# Substitutions in a nanobody directed at YchJ

The target is the UPF0225 protein YchJ, or possibly one domain of it.

Target sequence: MSQPCPCGSADEYSLCCGRIVSGERVAPDPSHLMRSRYCAFVMKDADYLIKSWHPTCNAAAFRDDIIAGFANTRWLGLTIFEHTWSEAENTGYVSFIARFSEQGKNGAIIERSRFIKENGQWYYIDGTRPQLGRNDPCPCGSGKKFKKCCGQ

Starting nanobody: QVQLQESGGGLVQAGESLRLSCAASGGDLSRYAMGWFRQAPGKEREFVASIVWSSGNSYAMDFVKGRFTISRDNSKNTLYLQMNSLKPEDTAVYYCAAREFFPGGSPRGYYDYWGQGTQVTVSS

Backbone model:
Amino acid sequence: MSQPCPCGSADEYSLCCGRIVSGERVAPDPSHLMRSRYCAFVMKDADYLIKSWHPTCNAAAFRDDIIAGFANTRWLGLTIFEHTWSEAENTGYVSFIARFSEQGKNGAIIERSRFIKENGQWYYIDGTRPQLGRNDPCPCGSGKKFKKCCGQ
Amino acid sequence: QVQLQESGGGLVQAGESLRLSCAASGGDLSRYAMGWFRQAPGKEREFVASIVWSSGNSYAMDFVKGRFTISRDNSKNTLYLQMNSLKPEDTAVYYCAAREFFPGGSPRGYYDYWGQGTQVTVSS
């Protein structure tokens, strides 16, 4: 039986990010690649995380660090709050908050991730800090200010 | 919350070695990656190398590969950059930086905590 896709879509995983992780479907844009990578964190799929990272970044060197992180982290949800890309320039960006719990303490990964498209495939490269004001509404939709929510 | 203080910079001749230190305080480093950046006059700040504090796994850019080694000492909460075979183009202010580490995050990503920098000058 299938399960809801962890990426937050209304679809079952096997019909959503599962098709991208398995290689049945190529991610059509950076947002879909980011969602599939989040699902790989949830599913503890280090191989997919490394494969979806651009080869020049040598993600394989951090395989043990990636795997070590799986055991300590329970993922609470993904919010994408910015997505821009250009087919003409083969570049794209996704800003997101990925919430987690680690040893009973809540945390969040907040990044403006950069992606490039090569040979018909999107790859993750690196990231910068998203432009978020401390007093802005939190992008996660809690209704709290960023500094009192995910920006803690 | 993490505070960083670099030391060890100075003037050296091409071909010589220098070791930079970065003392860290104010936090549990086990959740961090630390790195070295440098900024030459008139140029953008550039990433040099990083290390995942807990594991000791590291990454260095190709332009310093084989010459610079990043390391850390858990007991002293100190990050090091050993710089060998220095060249005039290595002249820059070197910055120590720290970021929260997360699985699958790029070692070249953004860093939240920065030291004041230490000048390295390599004469020909």

Numbering runs sequentially along each chain, without an antibody numbering scheme. All structures and outcomes here come from computed models of the complex, not from measurement.

The target's site spans helices bearing F41, F62, D65 and I66, and strands bearing W75, I109, E111 and Y124 through T128. The starting binder approaches target F62 and D65 with CDR2, while CDR3 reaches across helices and strands.

## 1. S55→K

The grip of the S55→K variant on the target is predicted to loosen. In CDR2, S55 hydrogen-bonds to target D65. Lysine could in principle pair with that acid, but no reliable pose emerges. Its long side chain may suit the spacing less well than a short hydroxyl.

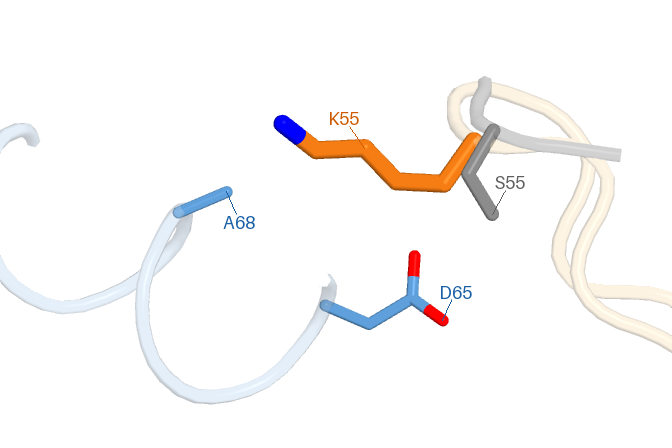
S55→K overlaid on the earlier pose near target D65 and A68, with the old side chain gray, the new one orange and target residues blue. Each close-up shows one of several predicted models, with close polar atoms joined by dashes; a bond that most other predictions lack is treated as absent in the text.

## 2. F102→A/G109→Q

With F102→A/G109→Q, the binder is a weaker predicted hit than the current lead. In CDR3, F102 rests against target I109, and G109 grazes target G127. The variant's placement is uncertain, and either the lost ring or the added glutamine bulk could be responsible.

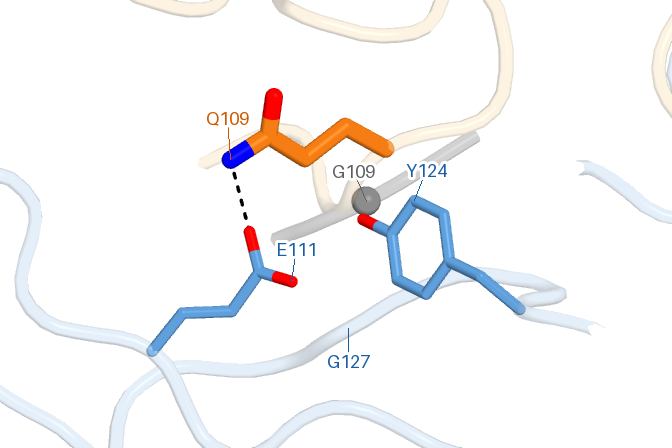
G109→Q beside target E111, Y124 and G127.

## 3. G104→M

Under G104→M, predicted affinity moves upward. Glycine offers a backbone hydrogen bond to target R37. Methionine gives that up but nestles among target M34, Y38, F41, W75, F96, A98 and I109, while binder R108 gains a salt bridge to target D126. Filling this hydrophobic pocket probably explains the gain, and M104 is carried forward.

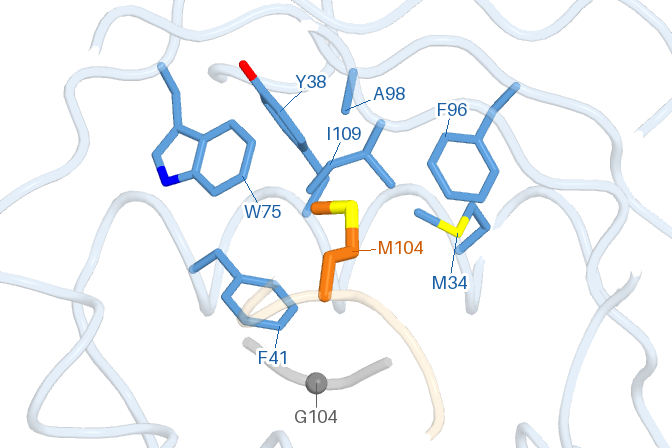
G104→M among target M34, Y38, F41, W75, F96, A98 and I109.

## 4. G109→S

As long as G109→S is included, the binder is expected to outbind the current lead. Where glycine only brushes target G127, serine lies against it and hydrogen-bonds to both its backbone and target E111. A small hydroxyl seems well matched to this polar spot. S109 is kept.

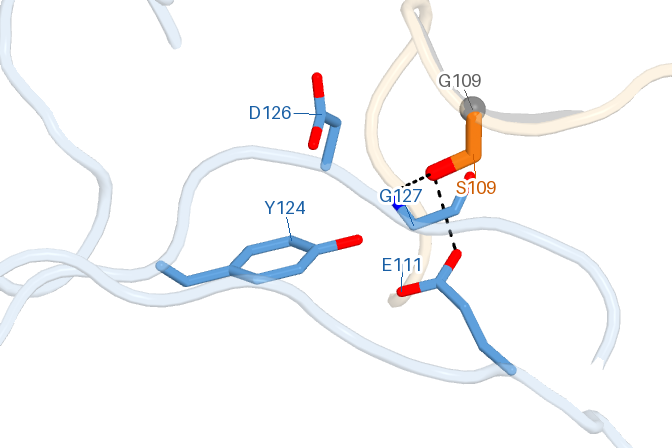
G109→S with target E111, Y124, D126 and G127.

## 5. F101→P/P103→G

Given F101→P/P103→G, the binder is predicted to bind much worse. Binder F101 leans on target D65 and P103 on target I66, but the variant has no dependable pose. Moving a rigid proline and introducing a flexible glycine may reshape CDR3, though the two effects cannot be separated.

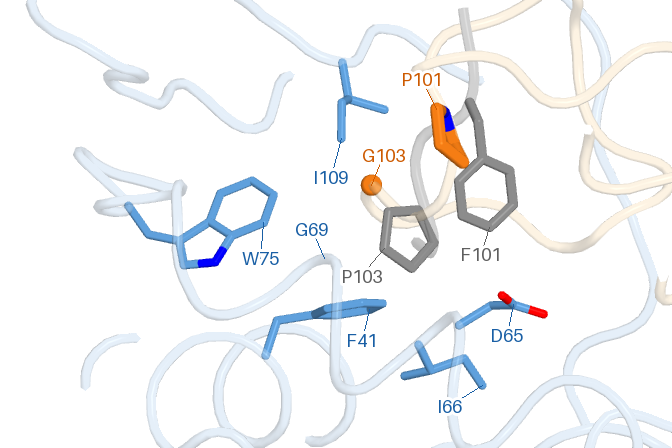
F101→P/P103→G near target F41, D65, I66, G69, W75 and I109.

## 6. N57→L/M104→Y

The modelled grip of the N57→L/M104→Y variant loosens sharply. In CDR2, N57 hydrogen-bonds to target D65 and the backbone of target A61, which a leucine side chain cannot do. Tyrosine would also bring a hydroxyl to the greasy pocket that holds binder M104. Either could be costly, and no trustworthy pose is available to decide.

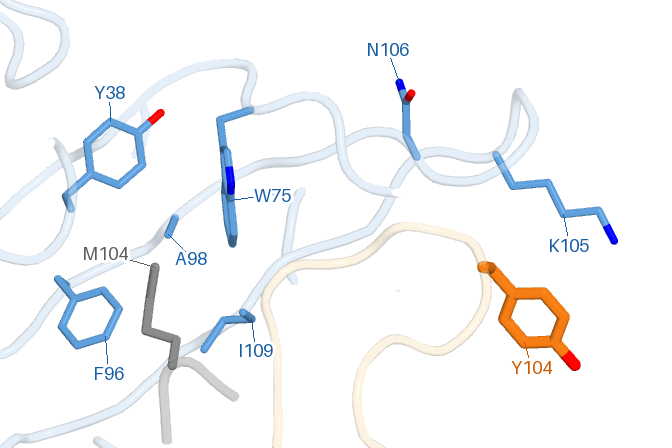
M104→Y overlaid on the earlier pose, with target Y38, W75, F96, A98 and I109 among the residues drawn.

## 7. D28→T/F102→H

With D28→T/F102→H, the binder is a stronger predicted hit than the current lead. Position 28, in CDR1, makes no lasting target contact before or after. H102 keeps phenylalanine's packing against target F100 and I109, adds target W75 and hydrogen-bonds to target T73. A polar ring is a plausible benefit, but it is not tested alone. Both substitutions are kept.

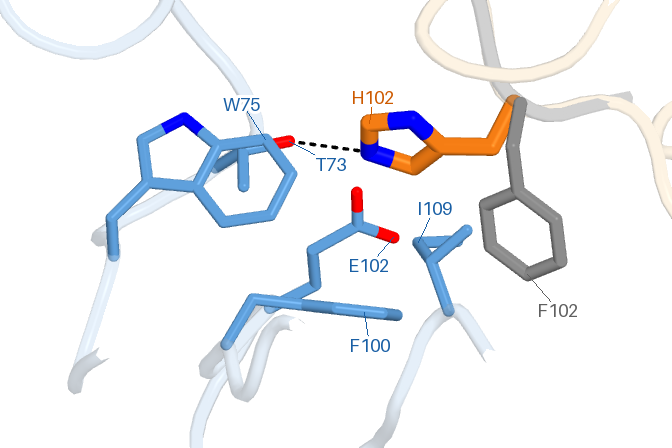
F102→H with target T73, W75, F100, E102 and I109.

## 8. Y59→I/P103→F

Under Y59→I/P103→F, predicted affinity hardly moves. In CDR2, isoleucine retains target F62 but loses tyrosine's contacts with target C57 and N58 and its hydrogen bond to the target T56 backbone. F103 adds target W53, F62 and D65 to proline's F41 and I66, while binder F101 leaves target D65. Gains and losses may cancel, and the current lead stays.

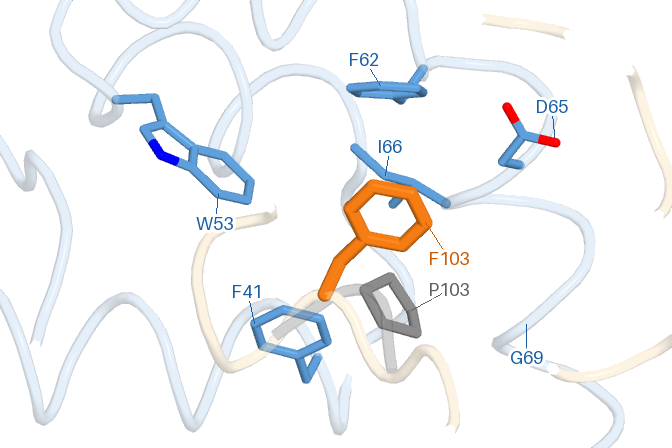
P103→F among target F41, W53, F62, D65, I66 and G69.

## 9. M104→F

With M104→F included, the binder is expected to track the current lead closely. Phenylalanine touches the same pocket residues as methionine, plus target M34. The pocket apparently accepts a nonpolar ring as readily as a flexible chain, so ring bulk alone is unlikely to explain step 6. M104 remains.

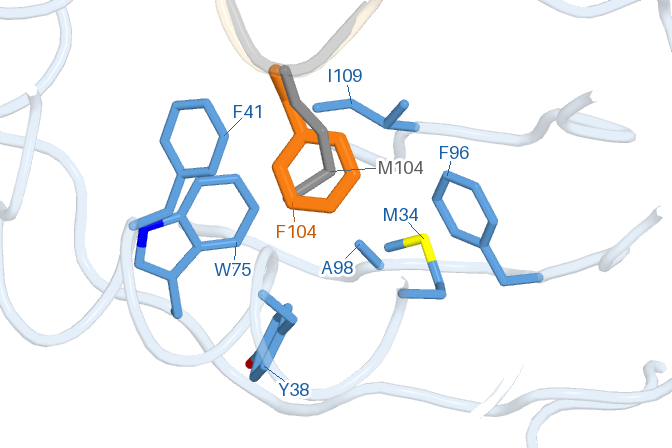
M104→F among target M34, Y38, F41, W75, F96, A98 and I109.

## 10. N57→T

Given N57→T, the binder is predicted to bind better. Threonine preserves asparagine's hydrogen bond to target D65 and its contact with target F62, and also packs against target A61. Pairing a hydroxyl with a methyl group seems to suit this partly acidic, partly nonpolar helix face. T57 joins the current lead.

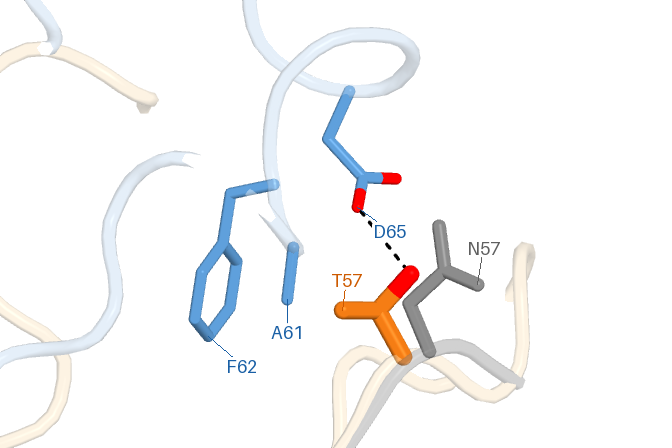
N57→T beside target A61, F62 and D65.

## 11. Y110→E

The grip of the Y110→E variant is predicted to loosen. In CDR3, Y110 lies across target E111, T128 and R129 and hydrogen-bonds to the backbones of target I110 and G127. Glutamate keeps the G127 and T128 contacts and bonds to the R129 backbone, but loses I110 and E111. Binder R108 also loses its salt bridge to target D126. The ring's broad coverage seems hard to replace, so Y110 stays.

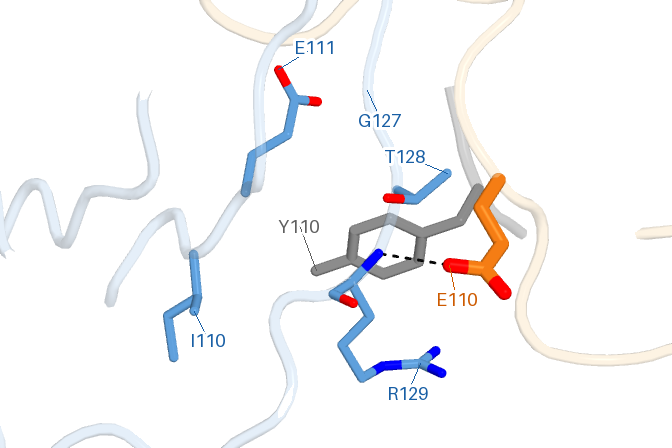
Y110→E with target I110, E111, G127, T128 and R129.

## 12. Y111→L

With Y111→L, the binder is a far weaker predicted hit than the current lead. Binder Y111 only skims target R129, and leucine makes no persistent target contact. So small a change in contacts does not explain so large a drop.

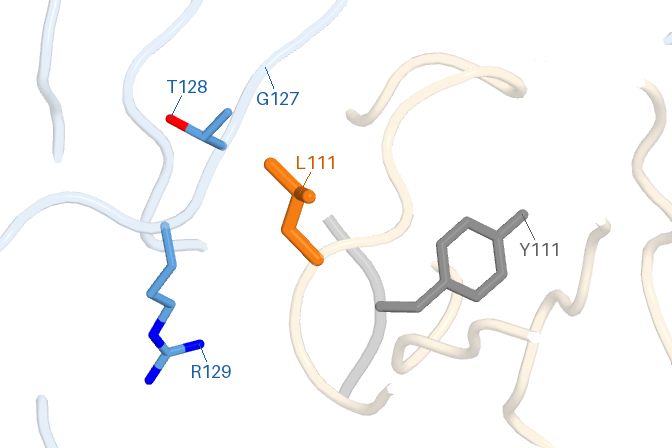
Y111→L near target G127, T128 and R129.

## 13. Y111→T

Under Y111→T, predicted affinity moves steeply downward. Threonine also makes no stable contact, and neighboring binder Y110 loses its hold on target I110, E111 and R129. Together with step 12, this suggests that Y111 supports the shape of CDR3, although it contributes little direct contact.

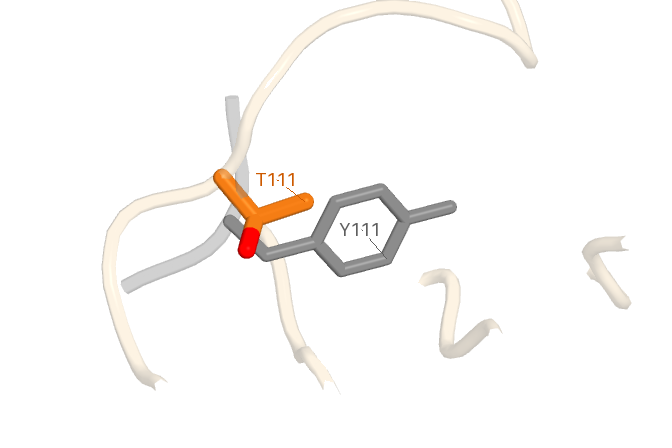
Y111→T, with no target residue close enough to be drawn.

## 14. S109→G/Y110→V

As long as S109→G/Y110→V is included, the binder is expected to underperform the current lead by a wide margin. Glycine gives up serine's hydrogen bonds, undoing step 4. Valine still touches target T128 and R129 but loses tyrosine's links to target I110, E111 and G127. Binder S106 also parts from target W53. Both substitutions probably weaken the hold on the strands.

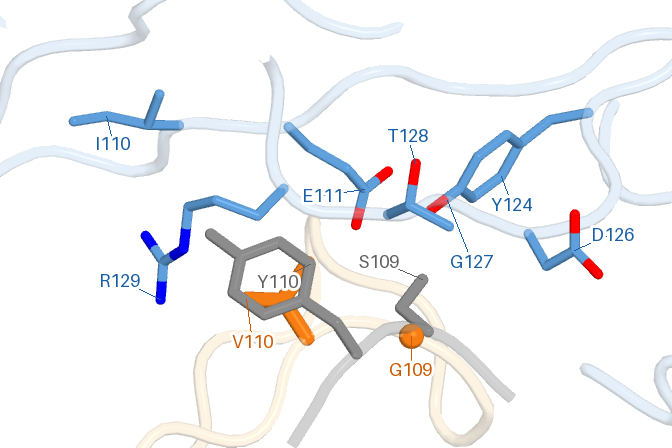
S109→G/Y110→V with target I110, E111, Y124 and D126 through R129.

## 15. F101→Y/G105→L

Given F101→Y/G105→L, the binder is predicted to bind better. Y101 rests on target D65 as phenylalanine does. L105 packs against target I109 and E111, where glycine offers only glancing contacts with target W53, E111 and Y124. Binder S109 gains a hydrogen bond to target Y124, while binder H102 loses its bond to target T73. Leucine's added packing may help, but neither substitution is isolated. Both are carried forward.

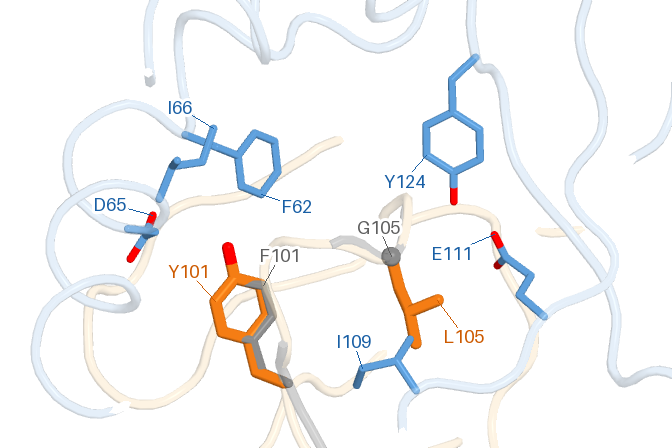
F101→Y/G105→L with target F62, D65, I66, I109, E111 and Y124.

## 16. S106→W/Y110→V

The modelled grip of the S106→W/Y110→V variant loosens greatly. W106 keeps serine's contacts with target W53, Y124 and D126 and adds target C57 and F62, but loses the hydrogen bond to the target I125 backbone. V110 again retains only target T128 and R129. Valine also appears in step 14, making it a suspect, though tryptophan may contribute. The current lead stands.

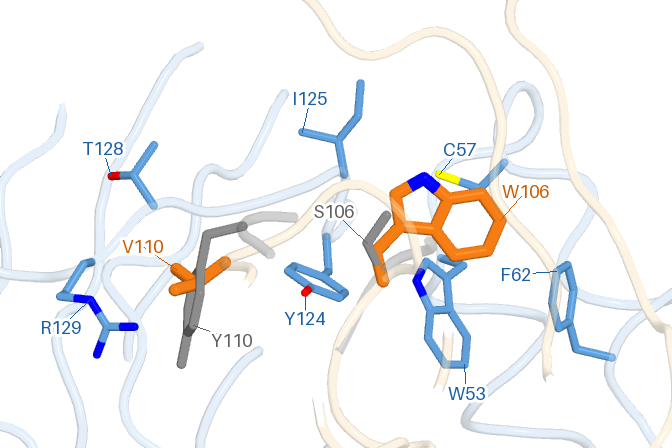
S106→W/Y110→V with target W53, C57, F62, Y124, I125, T128 and R129.

## The final design

The best design overall comes from step 15 and carries D28→T/N57→T/F101→Y/F102→H/G104→M/G105→L/G109→S. It is predicted to bind far better than the starting nanobody, with a confidently modelled interface.

Final sequence: QVQLQESGGGLVQAGESLRLSCAASGGTLSRYAMGWFRQAPGKEREFVASIVWSSGTSYAMDFVKGRFTISRDNSKNTLYLQMNSLKPEDTAVYYCAAREYHPMLSPRSYYDYWGQGTQVTVSS

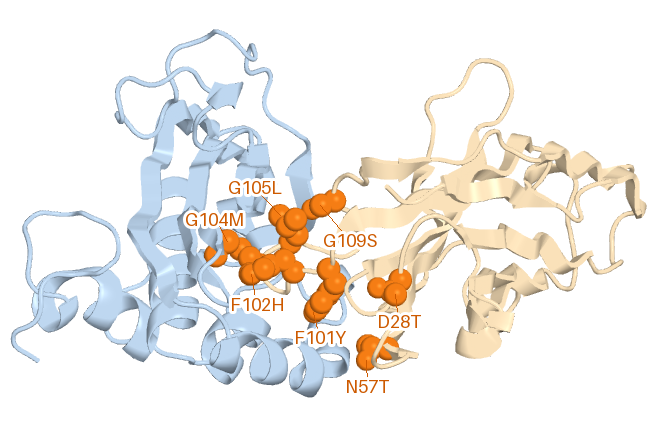
The whole final complex, with the target pale blue, the binder pale orange and side chains that differ from the start as orange spheres.

## What this target wants from a binder

The predictions favor a sizeable nonpolar side chain, methionine or phenylalanine, at binder position 104, filling the pocket around target F41, W75, F96, A98 and I109. They favor small hydroxyl residues at binder 55 and 57 for target D65, and serine at binder 109 for target E111 and G127. Tyrosine is preferred at binder 110, along the target's strands, and at binder 111, probably as loop support.

Binder Y101, H102 and L105 belong to the favored design, but each arrives with another substitution. Binder Y59, P103 and S106 add packing, while binder R108 and D112 form salt bridges with target D126 and R129.

The models argue against binder K55, E110, L111 and T111. Evidence against binder L57, P101, A102, G103, Y104, W106, Q109 and V110 comes only from paired substitutions, so avoiding each one individually is a more tentative recommendation.